# Substitutions in a nanobody against Holliday junction resolvase

The nanobody covered a largely hydrophobic surface of Holliday junction resolvase, formed by beta strands and neighbouring helices and bordered by charged side chains. This enzyme cuts four-way DNA junctions. All structures and binding outcomes here were a computer model's estimates, not measurements.

Target sequence: MTKTPSYVLGRAREHSLRYKLIREGWFCIRCQGSAGGMPSANIKPVDLIAVRKGAVSFIQVSKRLNDISDEERKELRRLGRKYGARPVIAYKIGNDWMMKSIR

Starting nanobody: QVQLQESGGGLVQAGGSLRLSCAASGSIDDIDRMGWYRQAPGKQRELLASILILGLTNYADSVKDRFTISRDNAKNTVYLQINSLKPEDTAVYYCNSRIDDDDDPALDYWGQGTQVTVSS

Predicted complex (target, then binder):
Amino acid sequence: MTKTPSYVLGRAREHSLRYKLIREGWFCIRCQGSAGGMPSANIKPVDLIAVRKGAVSFIQVSKRLNDISDEERKELRRLGRKYGARPVIAYKIGNDWMMKSIR
Amino acid sequence: QVQLQESGGGLVQAGGSLRLSCAASGSIDDIDRMGWYRQAPGKQRELLASILILGLTNYADSVKDRFTISRDNAKNTVYLQINSLKPEDTAVYYCNSRIDDDDDPALDYWGQGTQVTVSS
């Protein structure tokens, strides 16, 4: 039968990471932006916001590290600098999460 | 560049425990992942546990219930608690740090290793 659509898999990935971050003690919310919706200014710069005492991270979530475009990375970095949040790309290798700071 | 110094290894009887420490210095703000590996004679180095920049941890199945990785950010130190040790755990244990870069290959820094010897 048909495979699960990619936007559903992306949303599931975001929820999975969000729950793991909550277990690690982060207040973590998903930002609006779904398949079929248009992010403002043509770029959806942040998928998750994670907050803890003294720390804020803006997180972009992808299946693979290289799925995040140069333009998206630049915007994530810009917002991180502007608001004092650590810009992070989270992605998977096999079943393991990986994370990369964008500076 | 990153410097890593392991400590805490030694000789221990089977069933015992050790806490390994890895102190990081240098360009530590750029580190994306820290991890512990081990290498027994005649075997390949294997990843045991890692800790990511937001505190998520990954473990090899072989050690999942016995080993715990943790980090003290104030001391820039990562720990590996190794419990219920078996003679098979005898190896040199290495600390690793990884810095990923968009434009360059990932950079891995290694400590010199600390010997863990488990007697029966």

Numbering runs sequentially along each chain, not by an antibody scheme. Of the nanobody's three binding loops, CDR2 laid L52, I53, L54 and L56 around target M99. CDR1 reached target S101 and R103, while CDR3 met target R73, R77 and K100. The starting design was the first lead, and each variant was made from the lead of the moment.

## D to W at position 102

The variant with D to W at position 102 showed better predicted binding. This CDR3 aspartate had formed salt bridges with target R73, R77 and K100. Tryptophan instead lay against target L65, R73, I89 and I102, perhaps burying enough nonpolar surface to repay the lost charge pairs. It became the current lead.

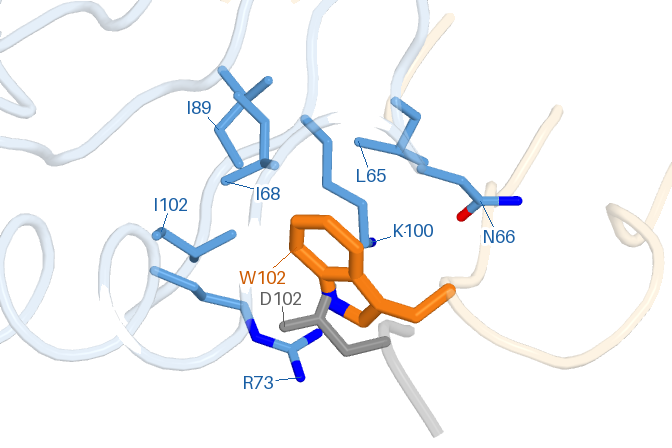
D to W at position 102 near target L65, R73, I89 and I102, with the old side chain gray, the new orange and target residues blue. Here and below, any dashes link polar atoms that lie close in one sampled model; the discussion ignores those that don't recur across predictions.

## I to N at position 53

With I to N at position 53, the nanobody was predicted to bind more loosely. The CDR2 isoleucine had touched target R86, V88, M99, K100 and S101. Asparagine kept only R86 and M99, hydrogen bonding to both, which apparently did not compensate for the lost hydrophobic contact. Isoleucine stayed.

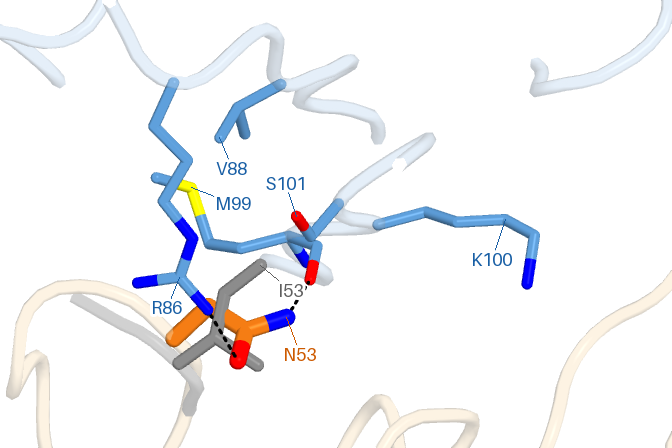
I to N at position 53, beside target R86, V88 and M99.

## N to R at position 58

The variant with N to R at position 58 was expected to bind far worse. In CDR2, asparagine had rested on target D96 and hydrogen bonded to the W97 backbone. Arginine may have been too long, but this variant could not be placed reliably, leaving the cause uncertain. It was dropped.

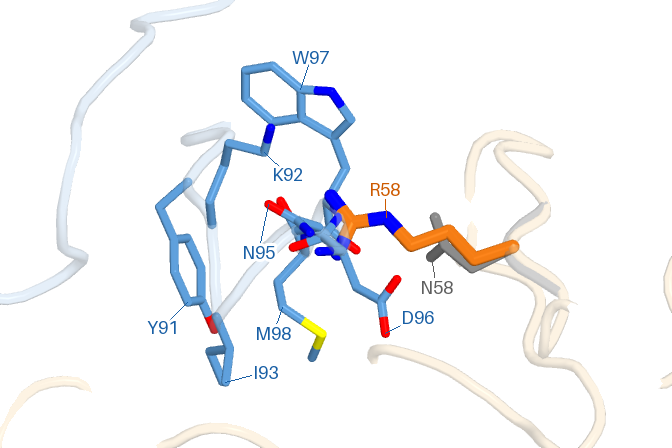
N to R at position 58, overlaid on the earlier pose near target D96 and W97.

## L to F at position 52

For predicted binding, L to F at position 52 was roughly neutral. Leucine had covered target W97, M98 and M99. Phenylalanine kept both methionines as the nanobody shifted, suggesting that a larger hydrophobe could be accommodated without benefit. The current lead kept leucine.

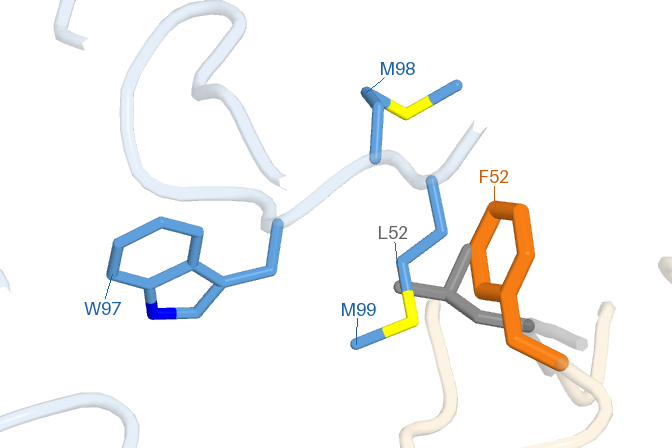
L to F at position 52, beside target W97, M98 and M99.

## D to I at position 100

Substituting D to I at position 100 raised predicted affinity. This CDR3 residue gave up a hydrogen bond to target Y91, kept its backbone bond to target K100 and now also packed against that lysine. Lysine's long hydrocarbon stem plausibly suited a nonpolar neighbour. The substitution joined W102 in the current lead.

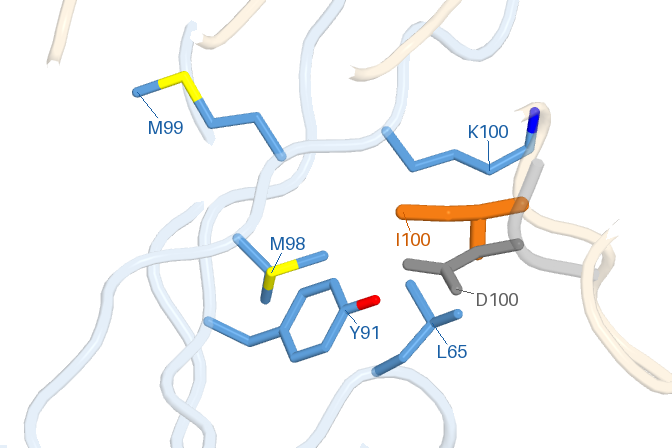
D to I at position 100, near target Y91, M98 and K100.

## N to T at position 58 and R to L at position 98

The variant combining N to T at position 58 with R to L at position 98 showed better predicted binding. Threonine lost asparagine's contacts with target D96 and W97. In CDR3, leucine reached target M98, whereas arginine had lacked a steady partner. Binder D30 also gained target R86 and S101. Covering the methionine may have helped, but neither substitution was tested alone. Both were carried forward.

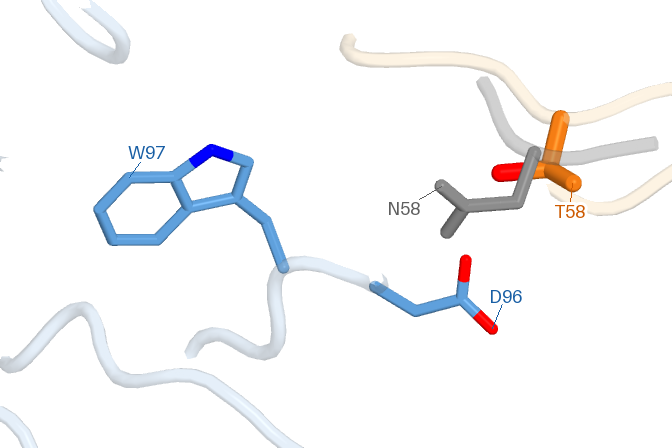
N to T at position 58, near target D96 and W97.

## R to S at position 33

With R to S at position 33, the nanobody was predicted to bind much more loosely. The CDR1 arginine had leaned on target M98, while serine found no lasting contact, probably because it was too short. Binder D30 also lost target R86 and S101. Arginine was retained.

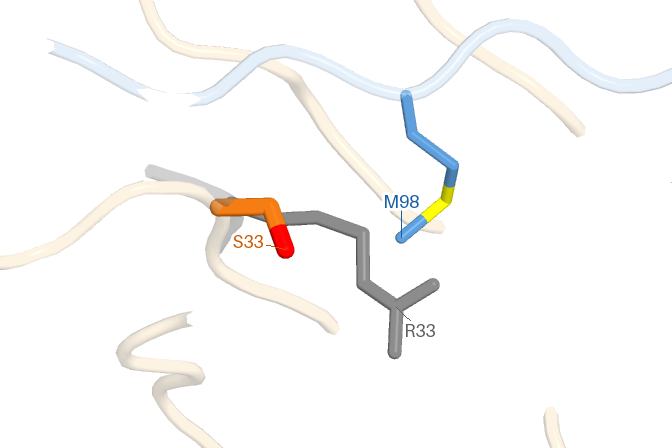
R to S at position 33, beside target M98.

## D to I at position 101

The variant with D to I at position 101 was expected to bind worse. The CDR3 aspartate had only grazed target K100, and isoleucine had no consistent partner, so local contacts explained little. Losing a negative charge near a basic surface may have mattered, as may binder D30's separation from target R86 and S101. Aspartate stayed.

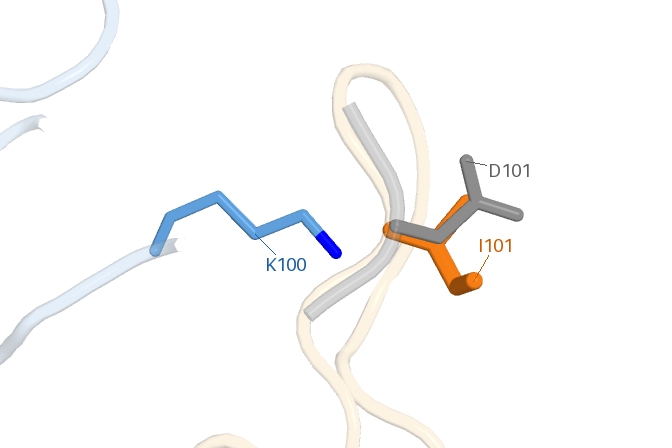
D to I at position 101, near target K100.

## W to D at position 102

For predicted binding, W to D at position 102 was about neutral. This reversal traded packing against target L65, R73, I89 and K100 for a salt bridge with R73. Tryptophan's earlier advantage therefore seemed to depend on the surrounding sequence, which had since changed. It nevertheless remained in the current lead.

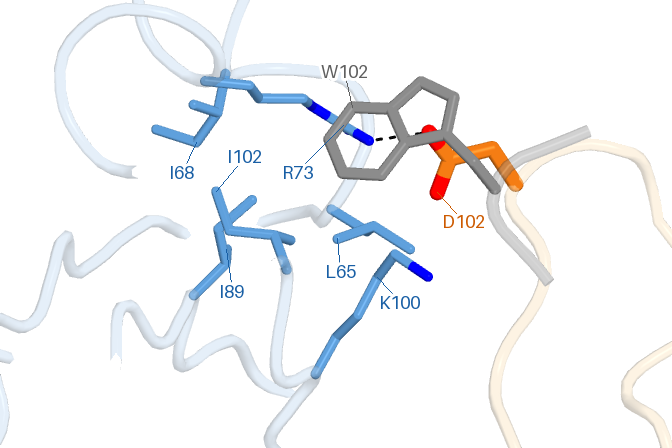
W to D at position 102, near target L65, R73, I89 and K100.

## G to N at position 55

Substituting G to N at position 55 sharply lowered predicted affinity. The CDR2 glycine had brushed target E24, and asparagine added only a glancing contact with target R52, hardly enough to explain the result. Glycine permits backbone angles that most residues resist, and the loop may have needed that freedom. Glycine was kept.

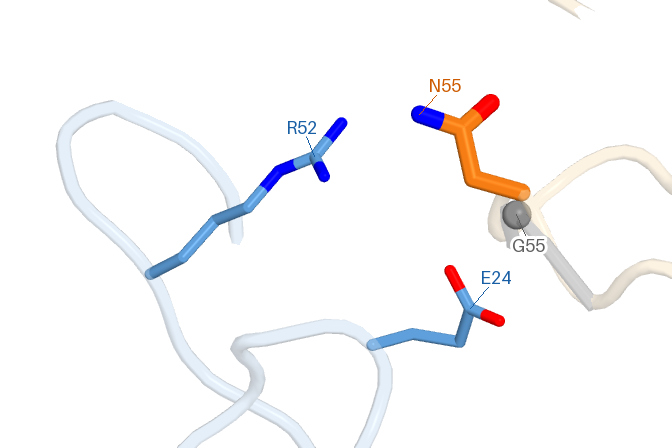
G to N at position 55, near target E24 and R52.

## L to T at position 52

The variant with L to T at position 52 showed poorer predicted binding. Of leucine's target partners, W97, M98 and M99, threonine reached only M99. The shorter, more polar side chain probably covered this hydrophobic strand less well. The current lead stood.

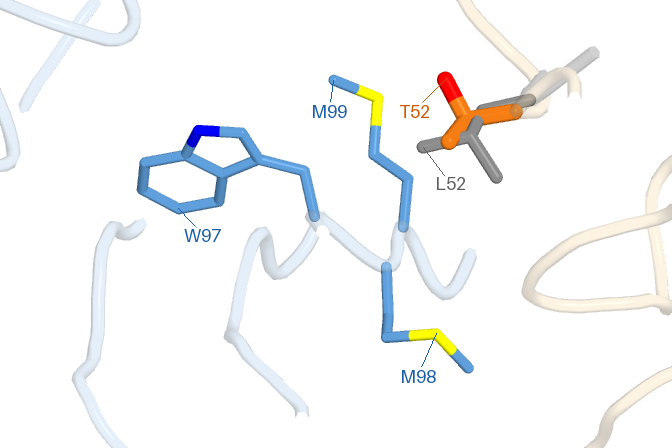
L to T at position 52, beside target W97, M98 and M99.

## W to E at position 102

With W to E at position 102, the nanobody was predicted to bind much like the current lead. Glutamate lost target L65 and I89, but still touched K100 and formed a salt bridge with R73. This mixed patch apparently accepted either charge pairing or nonpolar packing. Tryptophan stayed.

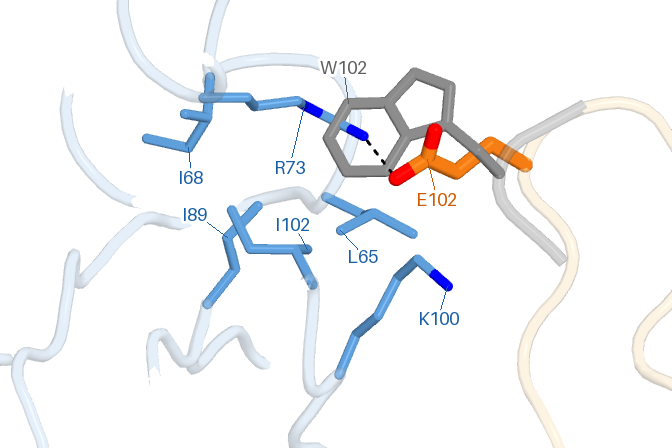
W to E at position 102, near target L65, R73, I89 and K100.

## L to Q at position 52 and I to L at position 53

The variant with L to Q at position 52 and I to L at position 53 was expected to bind far worse. Glutamine replaced nonpolar packing with hydrogen bonds to the backbone of target W97 and M99. Binder L53 kept target M99, lost R86 and gained V88, K100 and S101. Polarity at position 52 was a plausible cost, as with threonine, but the two effects could not be separated. Neither substitution was kept.

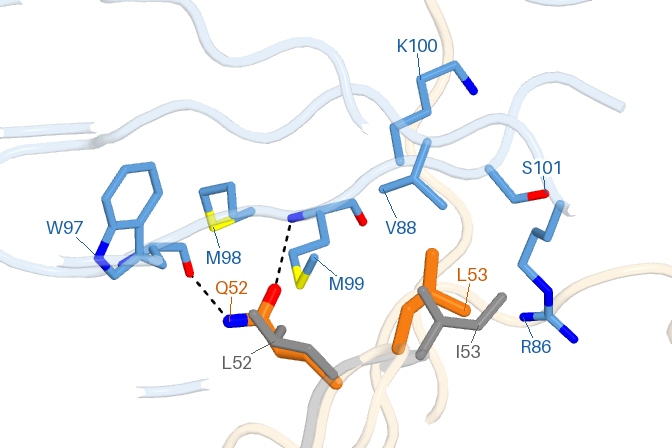
L to Q at position 52 and I to L at position 53, near target R86, V88, W97 and M99.

## L to F at position 54

For predicted binding, L to F at position 54 was strongly detrimental. This CDR2 leucine had nestled among target L21, W26, S57, I59, V88 and M99, its backbone hydrogen bonded to W26. The variant had no dependable binding arrangement, perhaps because the rigid ring did not fit that pocket. Leucine remained.

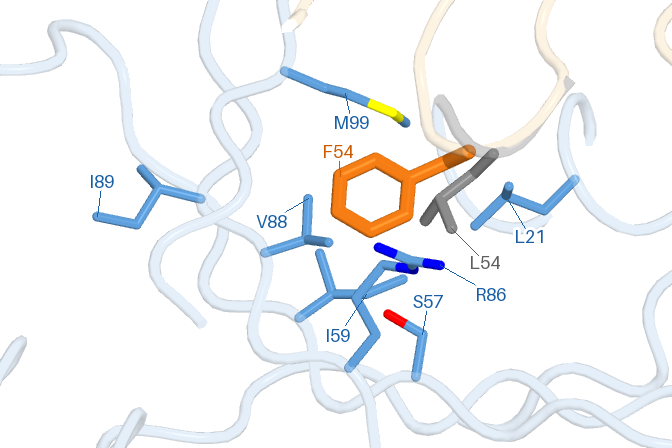
L to F at position 54, overlaid on the earlier pose among target L21, I59, V88 and M99.

## L to Y at position 54

Substituting L to Y at position 54 greatly lowered predicted affinity. Again the nanobody's placement was too uncertain to assign contacts. Tyrosine brought a hydroxyl as well as a ring, but phenylalanine's similar result pointed to size or shape as the obstacle in leucine's pocket. The variant was discarded.

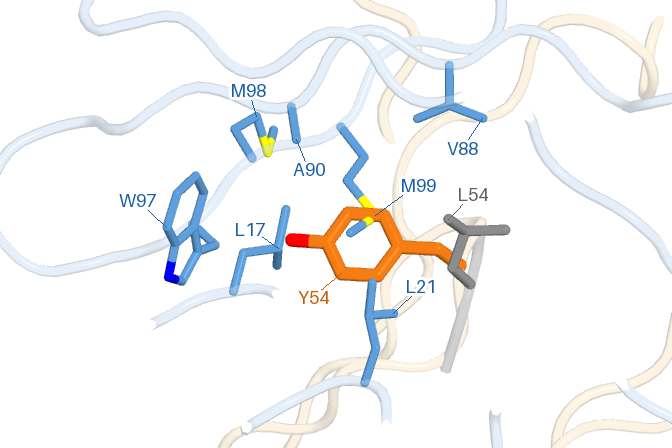
L to Y at position 54, overlaid on the earlier pose among target L17, L21, V88 and M99.

## R to A at position 33

The variant with R to A at position 33 showed much poorer predicted binding. Alanine lost arginine's contact with target M98, and the nanobody shifted. Both polar and nonpolar small residues had now fared badly, suggesting that arginine's reach, or possibly its charge, mattered. Arginine stayed.

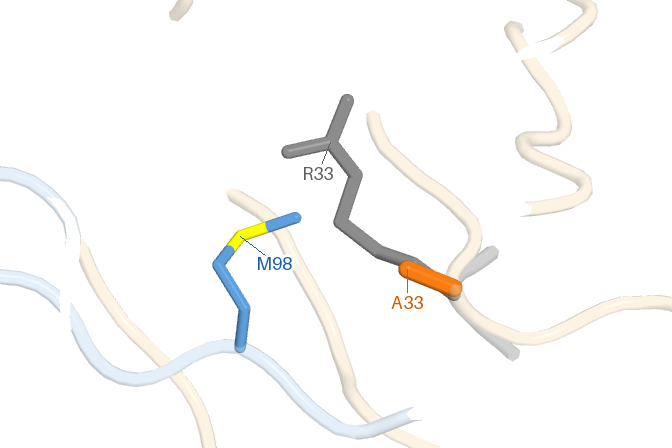
R to A at position 33, beside target M98.

## D to Y at position 30

With D to Y at position 30, the nanobody was predicted to bind far more loosely. The CDR1 aspartate had formed salt bridges with target R86 and R103 and a hydrogen bond with S101. No trustworthy pose emerged with tyrosine, whose bulky, neutral ring presumably suited this basic spot poorly. Aspartate was retained.

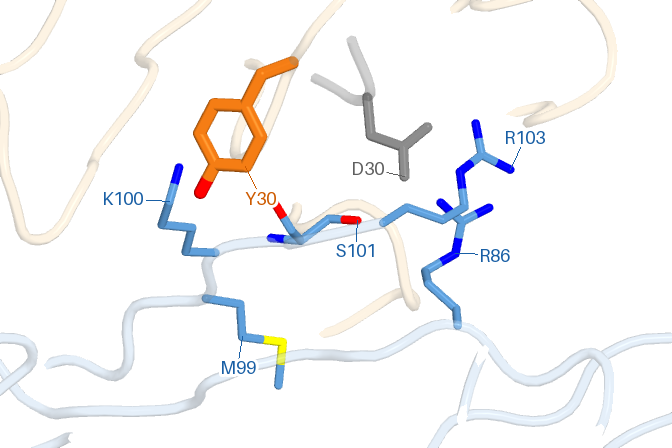
D to Y at position 30, overlaid on the earlier pose near target R86, S101 and R103.

## D to E at position 30 and L to F at position 52

The variant with D to E at position 30 and L to F at position 52 was expected to bind far worse. Glutamate kept the salt bridge to target R103 but lost R86 and S101, while phenylalanine lost target W97. Phenylalanine's earlier neutrality cast suspicion on the longer acid, although that comparison involved a different lead. Both were dropped.

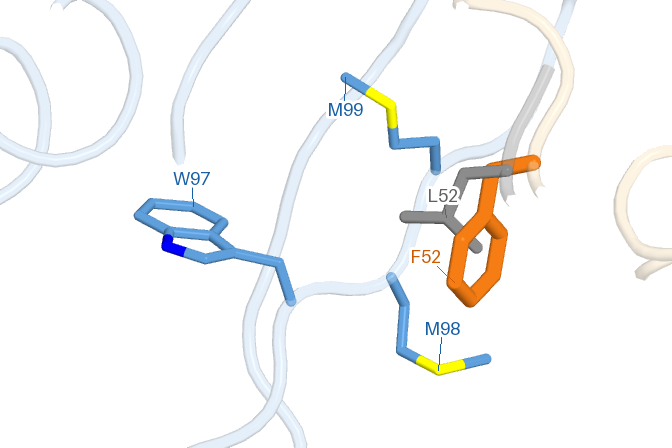
L to F at position 52, near target W97, M98 and M99.

## G to L at position 55

For predicted binding, G to L at position 55 was strongly detrimental. Like asparagine, leucine merely skimmed target E24 and R52, again suggesting a backbone preference for glycine. In both variants binder D30 lost target R86 and S101, but that also happened in milder setbacks. The current lead was unchanged.

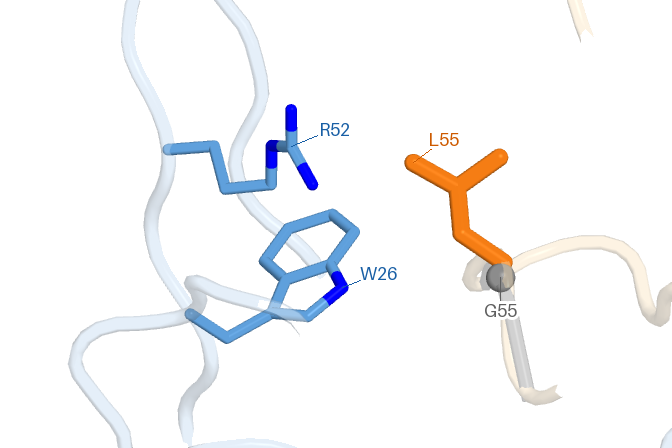
G to L at position 55, near target W26 and R52.

## The resulting design and the target's preferences

The best design carried N to T at position 58, R to L at position 98, D to I at position 100 and D to W at position 102. It was predicted to bind far better than the start, with a confidently modelled interface.

Final sequence: QVQLQESGGGLVQAGGSLRLSCAASGSIDDIDRMGWYRQAPGKQRELLASILILGLTTYADSVKDRFTISRDNAKNTVYLQINSLKPEDTAVYYCNSLIIDWDDPALDYWGQGTQVTVSS

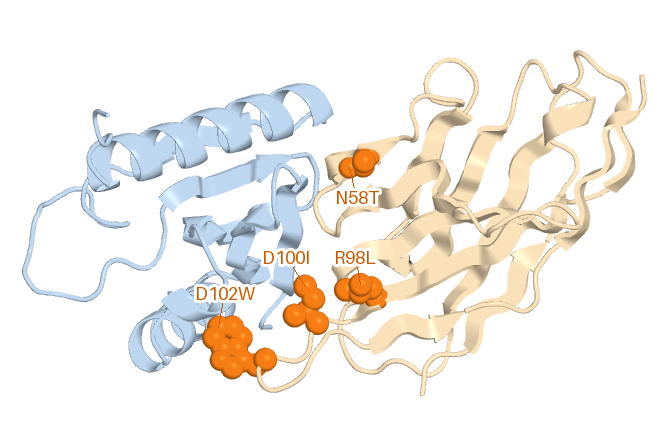
The final complex, with the target pale blue, the binder pale orange and the substituted side chains as orange spheres.

The predictions favored a hydrophobic CDR2 around target M99: leucine or phenylalanine at binder position 52, isoleucine at 53 and leucine in the pocket at 54, followed by glycine at 55. Binder L56 also lay on this surface but was never varied. In CDR1, they favored aspartate at 30 between target R86 and R103, and arginine at 33 against target M98.

In CDR3, they favored isoleucine at 100 and aspartate at 101, while leucine at 98 was supported only together with threonine at 58. Position 102 ultimately accepted either tryptophan or an acid. The choices to avoid, on these predictions, were polar residues at 52 or 53, aromatic rings at 30 or 54, small residues at 33, arginine at 58 and added bulk at 55.